Designing a minibinder against a bacterial HxlR family transcriptional regulator

The site on this regulator posed a problem of mixed chemistry. Arginines, a lysine and a histidine lay among aromatic and aliphatic side chains, beside a proline-rich loop. A binder had to accommodate positive charge while covering uneven nonpolar surface.

Target sequence: MKPTSKTNKENLKPCPRTLCPVATTLELISGKWKGIILYHLFTGDKRFSELKTLIEGVTHRSLTLQLRELEADGLITRTVFPVIPPHVEYALSPLGRTMEPIINAMYDWGVAYNTRQVDNMPTVQGNQ

Starting binder: MTFEEFLEKLKKNLEEGKIEVSDAVEFYLGVKSVLEDPNSEDRVFVVMVDGKPQIFELDNKPSKEQLKEILKELEEFLKSQ

The two are predicted to dock like this:
Amino acid sequence: MKPTSKTNKENLKPCPRTLCPVATTLELISGKWKGIILYHLFTGDKRFSELKTLIEGVTHRSLTLQLRELEADGLITRTVFPVIPPHVEYALSPLGRTMEPIINAMYDWGVAYNTRQVDNMPTVQGNQ
Amino acid sequence: MTFEEFLEKLKKNLEEGKIEVSDAVEFYLGVKSVLEDPNSEDRVFVVMVDGKPQIFELDNKPSKEQLKEILKELEEFLKSQ
Repeated sequence: MKPTSKTNKENLKPCPRTLCPVATTLELISGKWKGIILYHLFTGDKRFSELKTLIEGVTHRSLTLQLRELEADGLITRTVFPVIPPHVEYALSPLGRTMEPIINAMYDWGVAYNTRQVDNMPTVQGNQ
Repeated sequence: MTFEEFLEKLKKNLEEGKIEVSDAVEFYLGVKSVLEDPNSEDRVFVVMVDGKPQIFELDNKPSKEQLKEILKELEEFLKSQ
């Protein structure tokens, strides 16, 4: 009996990150806020303050870092508008737009999960 | 770091041209969003310096006056651009 490992190359020593495309996707949306940021961008471009308001609990640090990581990974774009006063908007890139089915599936699964938790909780008016 | 240490580092980075205009605008708007949120817990700030995120952790949550001081420095920088 012998284990078998595969890579994208001829090498038999595996690289776990290169063997599983699920890991690729998870790394791109890792962190507490990246999926939520992408979700809010599906409905239109947003300014920093809009994202900070829409995402309860996000700090300046976390939002800044995760926006820059999303930009570095090519999932969003950042546009400075040369108006007075100047402002910055964040938008999905074409690549980032293709993540919409993934994020929607996460949303739908989360709704179903949360519904089970609510349905199992006792209520004050538990007569119904 | 103290707020004064942070402000001195920010001023120096701006003077040395290490903060791109677009990153200064982004930081300005981020600080403004913190000022406008009375429930903000933010005492850690990220500024892009030489194209890389630099993290500044303040010892205490900055006061409204301190946040306005940051905005003033960034406004002066942006006007000079």

The 81-residue binder began with its second helix against the target's strands and the region around Ser49, while its own strands met the target helix running from His60 to Arg68. All structures and outcomes here are computed predictions, untested by experiment. Every substitution was made in the binder, and each mutant was compared with the current lead, initially the starting design.

Mutant 1. D37R/P53A was predicted to be harmful. Binder Asp37, in a loop, had formed a salt bridge with target Lys52, and Pro53, on the second strand, had rested against target Leu65. The mutant could not be placed reliably. Setting arginine opposite lysine was a plausible cause, but the loss of proline could also have contributed.

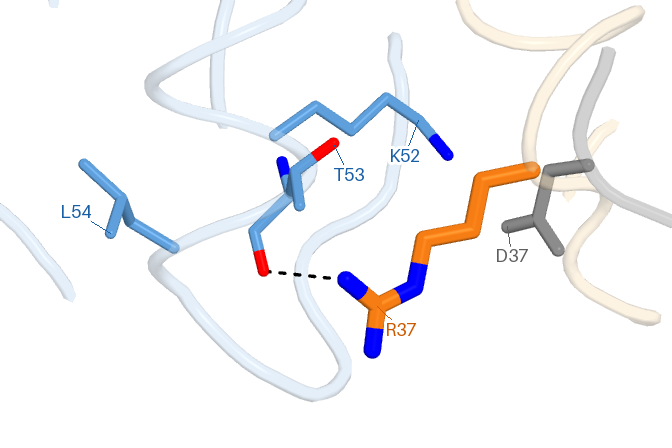
D37R near target Lys52, Thr53 and Leu54, with the old side chain gray, the new one orange and target residues blue. In every panel, a dashed line is a polar contact in that particular model; some don't hold up in repeat predictions, and the text doesn't count them.

Mutant 2. E26T left predicted binding essentially unchanged and was not kept. Glu26, on the binder's second helix, had paired with target Arg68 and both hydrogen-bonded to and leaned on target Tyr90. The shorter threonine instead hydrogen-bonded to target Arg78, while binder Val34 reached target His60. These new contacts may have offset the losses.

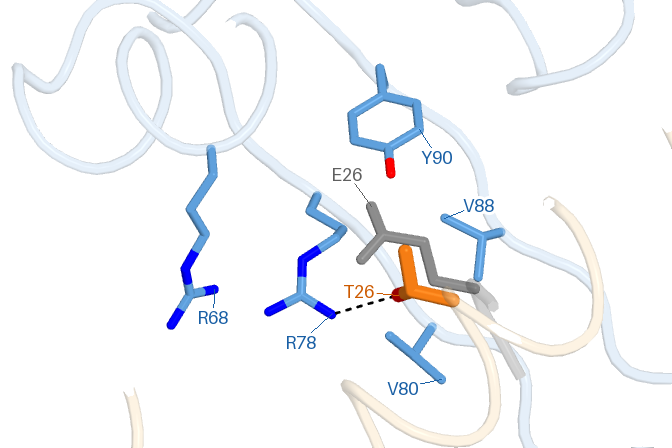
E26T with target Arg68, Arg78, Val80, Val88 and Tyr90.

Mutant 3. G30A scored below the current lead. Binder Gly30, in the second helix, had only grazed target Phe48 and His60, and no dependable pose emerged with alanine. The helix perhaps passed too close to these rings to admit even a methyl group.

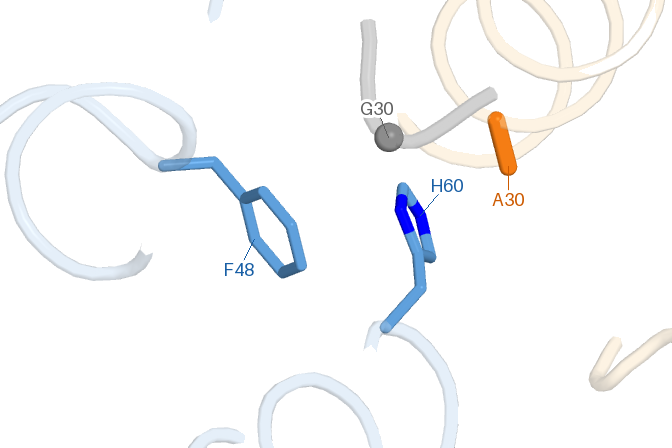
G30A with target Phe48 and His60.

Mutant 4. With S33A, predicted binding was greatly improved, and this mutant became the current lead. Ser33, further along the same helix, had touched target Ser49. Alanine kept that contact and added target Phe48, although binder Ser22 lost a backbone hydrogen bond to target Arg78. A methyl side chain probably suited the aromatic neighbor better than a hydroxyl with no partner across the interface, and alanine also favors helices.

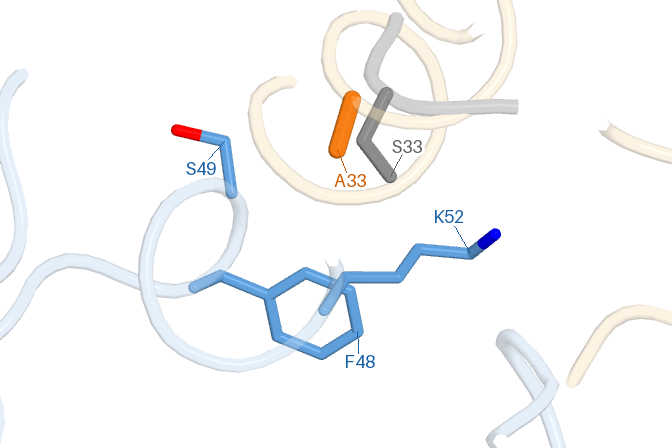
S33A with target Phe48, Ser49 and Lys52.

Mutant 5. M48D was expected to be a much weaker binder. Met48, on the binder's first strand, had lain against target Arg68. Aspartate stayed in contact and added a salt bridge, and binder Glu26 gained another with target Arg78, so the contacts alone did not explain the result. Possibly the short, charged side chain covered the arginine poorly and was costly to strip of water.

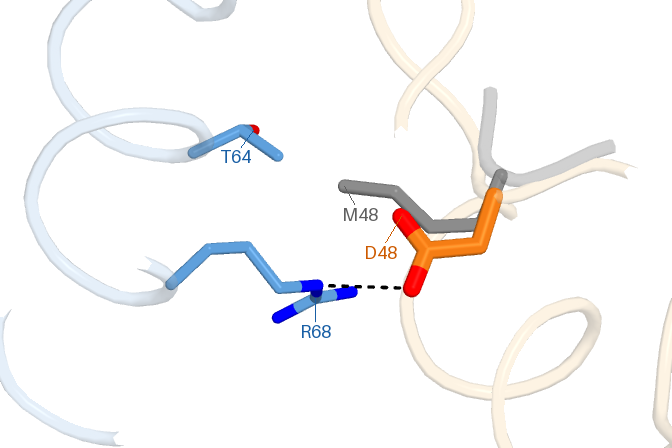
M48D with target Thr64 and Arg68.

Mutant 6. D42N sharply reduced predicted binding. Asp42, in a binder loop, had formed a salt bridge with target Lys52, nestled against Thr59 and His60, and hydrogen-bonded to the His60 backbone. With asparagine, the model found no convincing complex. Since the two side chains are similar in size, the negative charge and the pair of acceptor oxygens seemed to be what mattered.

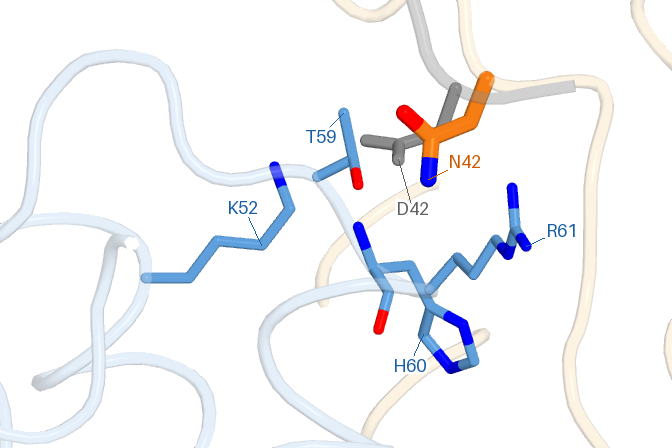
D42N with target Lys52, Thr59, His60 and Arg61.

Mutant 7. S22A/E26K scored far below the current lead. On the second helix, binder Ser22 had touched target Val80, while Glu26 had engaged target Arg68 and Tyr90. The new arrangement was too uncertain to read. Threonine had been tolerated at position 26, suggesting that repulsion between lysine and the nearby arginines mattered more than losing the acid, though a role for S22A could not be excluded.

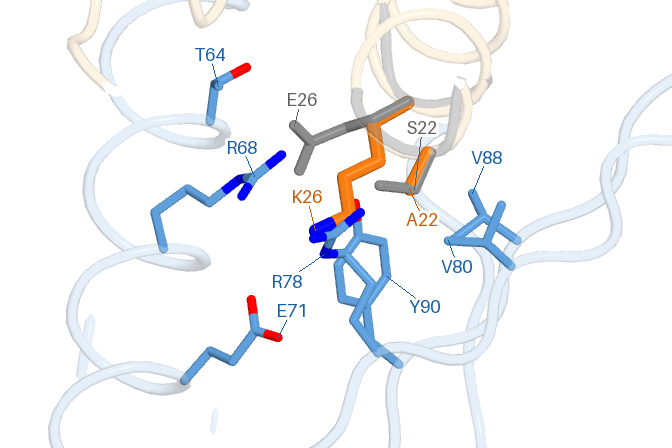
E26K and S22A laid onto the earlier design's pose, with target Thr64, Arg68, Glu71, Arg78, Val80, Val88 and Tyr90.

Mutant 8. V46W was predicted to be very harmful. Val46, on the binder's first strand, had fitted against target Arg61, Thr64 and Leu65. Tryptophan yielded no trustworthy pose, presumably because its large ring system overfilled a space suited to valine.

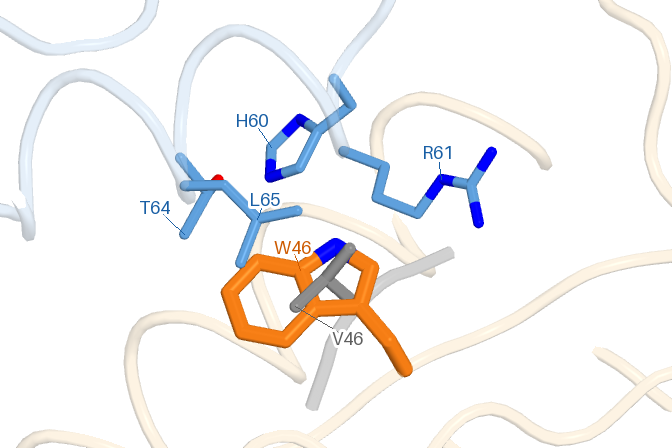
V46W with target His60, Arg61, Thr64 and Leu65.

Mutant 9. G30R was expected to bind far more weakly. It put a long, positive side chain where glycine had skimmed target Phe48 and His60, and the binder's placement again became uncertain. Charge may have contributed, but crowding would account for both this result and that of alanine.

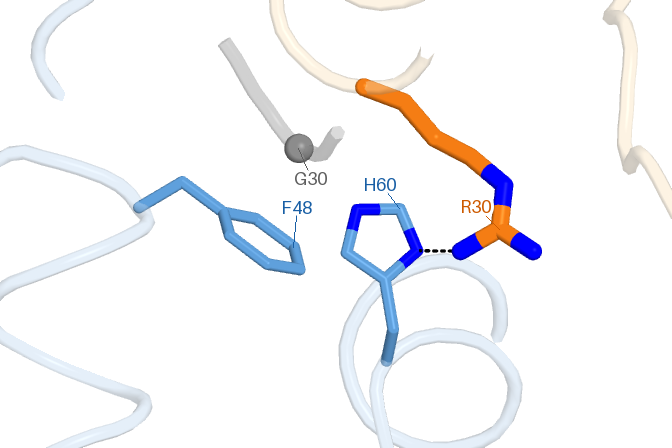
G30R with target Phe48 and His60.

Mutant 10. V44A/M48Y scored far above the current lead and replaced it. Both positions lay on the binder's first strand and kept their partners: Ala44 touched target Arg61 as valine had, and Tyr48 took methionine's place against target Arg68. An aromatic ring can offer arginine a broad face and a cation–π interaction, while alanine may have eased the fit beside Arg61. Neither substitution was tried alone, so the gain belonged to the pair.

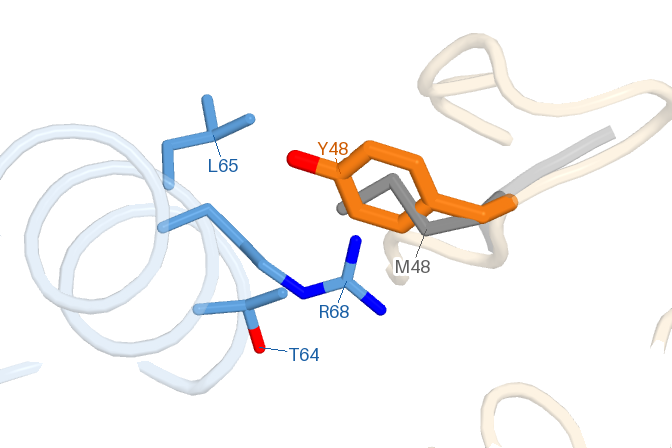
M48Y with target Thr64, Leu65 and Arg68.

Mutant 11. L29A was predicted to be helpful and was carried forward. Leu29, in the binder's second helix, had pressed against target Pro86, His87 and Val88, whereas alanine only brushed Phe48 and Val88. Meanwhile, binder Val25 gained contact with target His87, and Ala33 with target Lys52. Removing bulk may have let the helix settle more snugly along the target.

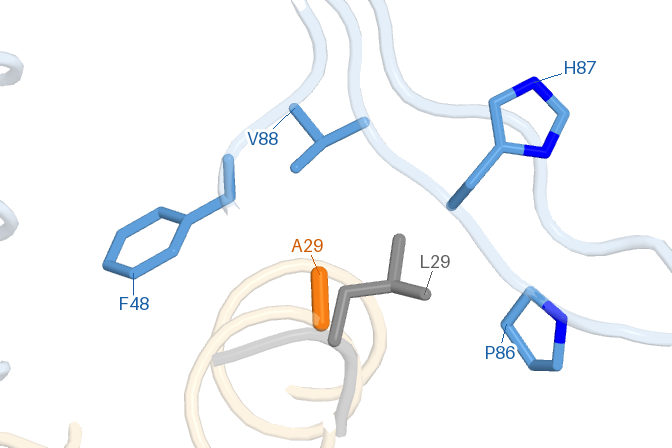
L29A with target Phe48, Pro86, His87 and Val88.

Mutant 12. Y28F was predicted to be harmless but no better, so the current lead stood. At this position in the binder's second helix, both rings lay against target Pro86. The contact apparently relied on the ring, with little need for the hydroxyl.

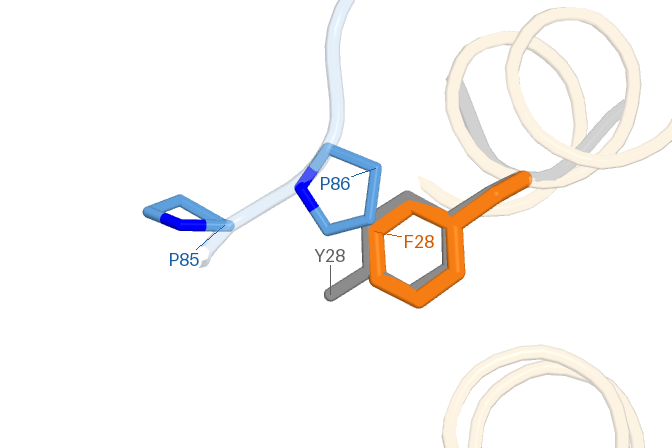
Y28F with target Pro85 and Pro86.

Mutant 13. Predicted binding fell steeply with A29G/Y48N. Binder Gly29 made only glancing contact with target Ser49, while Asn48 still touched target Arg68 and added a hydrogen bond to it. The second helix gained contacts with target Arg78 and Val88, including a salt bridge from Asp23 to Arg78, but lost others with Val80, Pro82 and Pro86. Glycine may have loosened the helix, and asparagine, like aspartate, may have covered Arg68 poorly; their effects could not be separated.

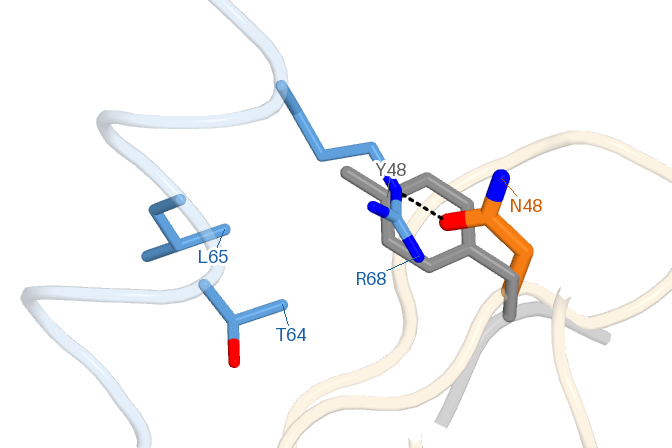
Y48N with target Thr64, Leu65 and Arg68.

Mutant 14. G30W scored well below the current lead, a large drop. Unlike glycine, tryptophan lay firmly against target His60 and hydrogen-bonded to it. Binder Ser22 also regained its bond to target Arg78, and Glu57 paired with target Arg61. However, binder Asp42 lost its salt bridge to Lys52 and its contact with Thr59, and Ala44 left Arg61. The added bulk seemed to displace the Asp42 loop, consistent with a shortage of room at position 30.

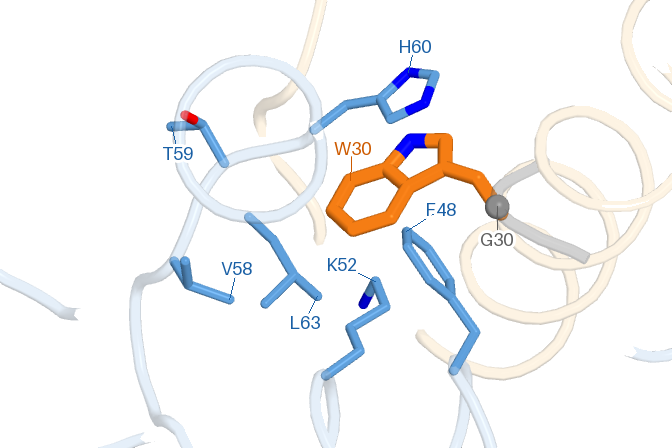
G30W with target Phe48, Lys52, Val58, Thr59, His60 and Leu63.

Mutant 15. After F45Y/I55V, predicted binding was about the same, and the pair was not retained. On the binder's first strand, Tyr45 met target His60 as phenylalanine had. On the second, Val55 preserved isoleucine's contact with target Arg61. Both conservative substitutions appeared to leave the packing intact.

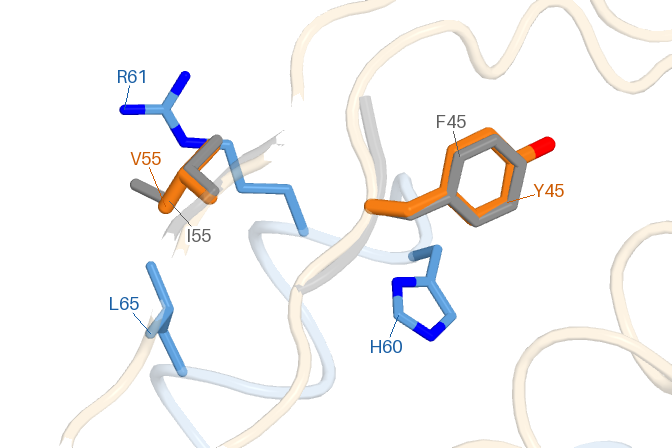
I55V and F45Y with target His60, Arg61 and Leu65.

Mutant 16. L78I scored roughly level with the current lead, which stayed in place. Leu78, on the binder's third helix, had touched target Pro86. Isoleucine reached Pro82 as well, and binder Lys79 met target Ile84, but the extra contact with this loop brought no clear predicted benefit.

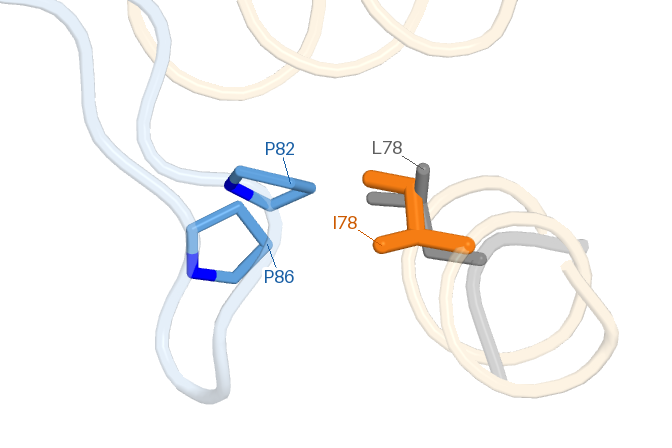
L78I with target Pro82 and Pro86.

The best design overall was mutant 11, carrying L29A/S33A/V44A/M48Y. It was expected to be a much stronger binder than the starting design, and its interface was modelled with confidence.

Final binder: MTFEEFLEKLKKNLEEGKIEVSDAVEFYAGVKAVLEDPNSEDRAFVVYVDGKPQIFELDNKPSKEQLKEILKELEEFLKSQ

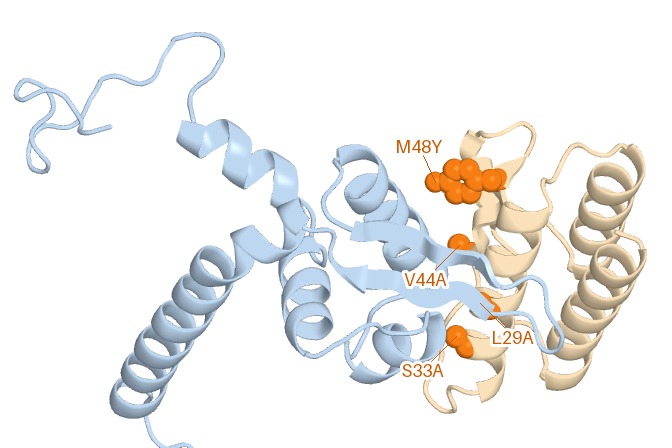
The final complex, with the target pale blue, the binder pale orange and side chains that differ from the start shown as orange spheres.

For this target, the predictions favored a binder with small side chains along the second helix where it passed target Phe48: alanine at 29 and 33, and glycine at 30, where every replacement tried was harmful. They favored keeping Asp42 against target Lys52 and the His60 backbone, and a compact valine at 46 against Arg61, Thr64 and Leu65. Tyr48 against target Arg68 was favored in combination with Ala44. Asp23, Glu26 and Asp37 supplied further salt bridges in the final model, although Glu26 could give way to threonine. Val25, an aromatic ring at 28 and an aliphatic residue at 78 covered the proline-rich loop, and conservative substitutions were tolerated at 28, 78 and, together, 45 and 55.

The predictions argued against added bulk at 30 or 46, an amide at 42 and aspartate at 48. Positive charge at 26 or 37, glycine at 29 and asparagine at 48 also looked unfavorable, though each was seen only in a double mutant. Close steric fit appeared to be a better guide than the gain of another salt bridge or hydrogen bond.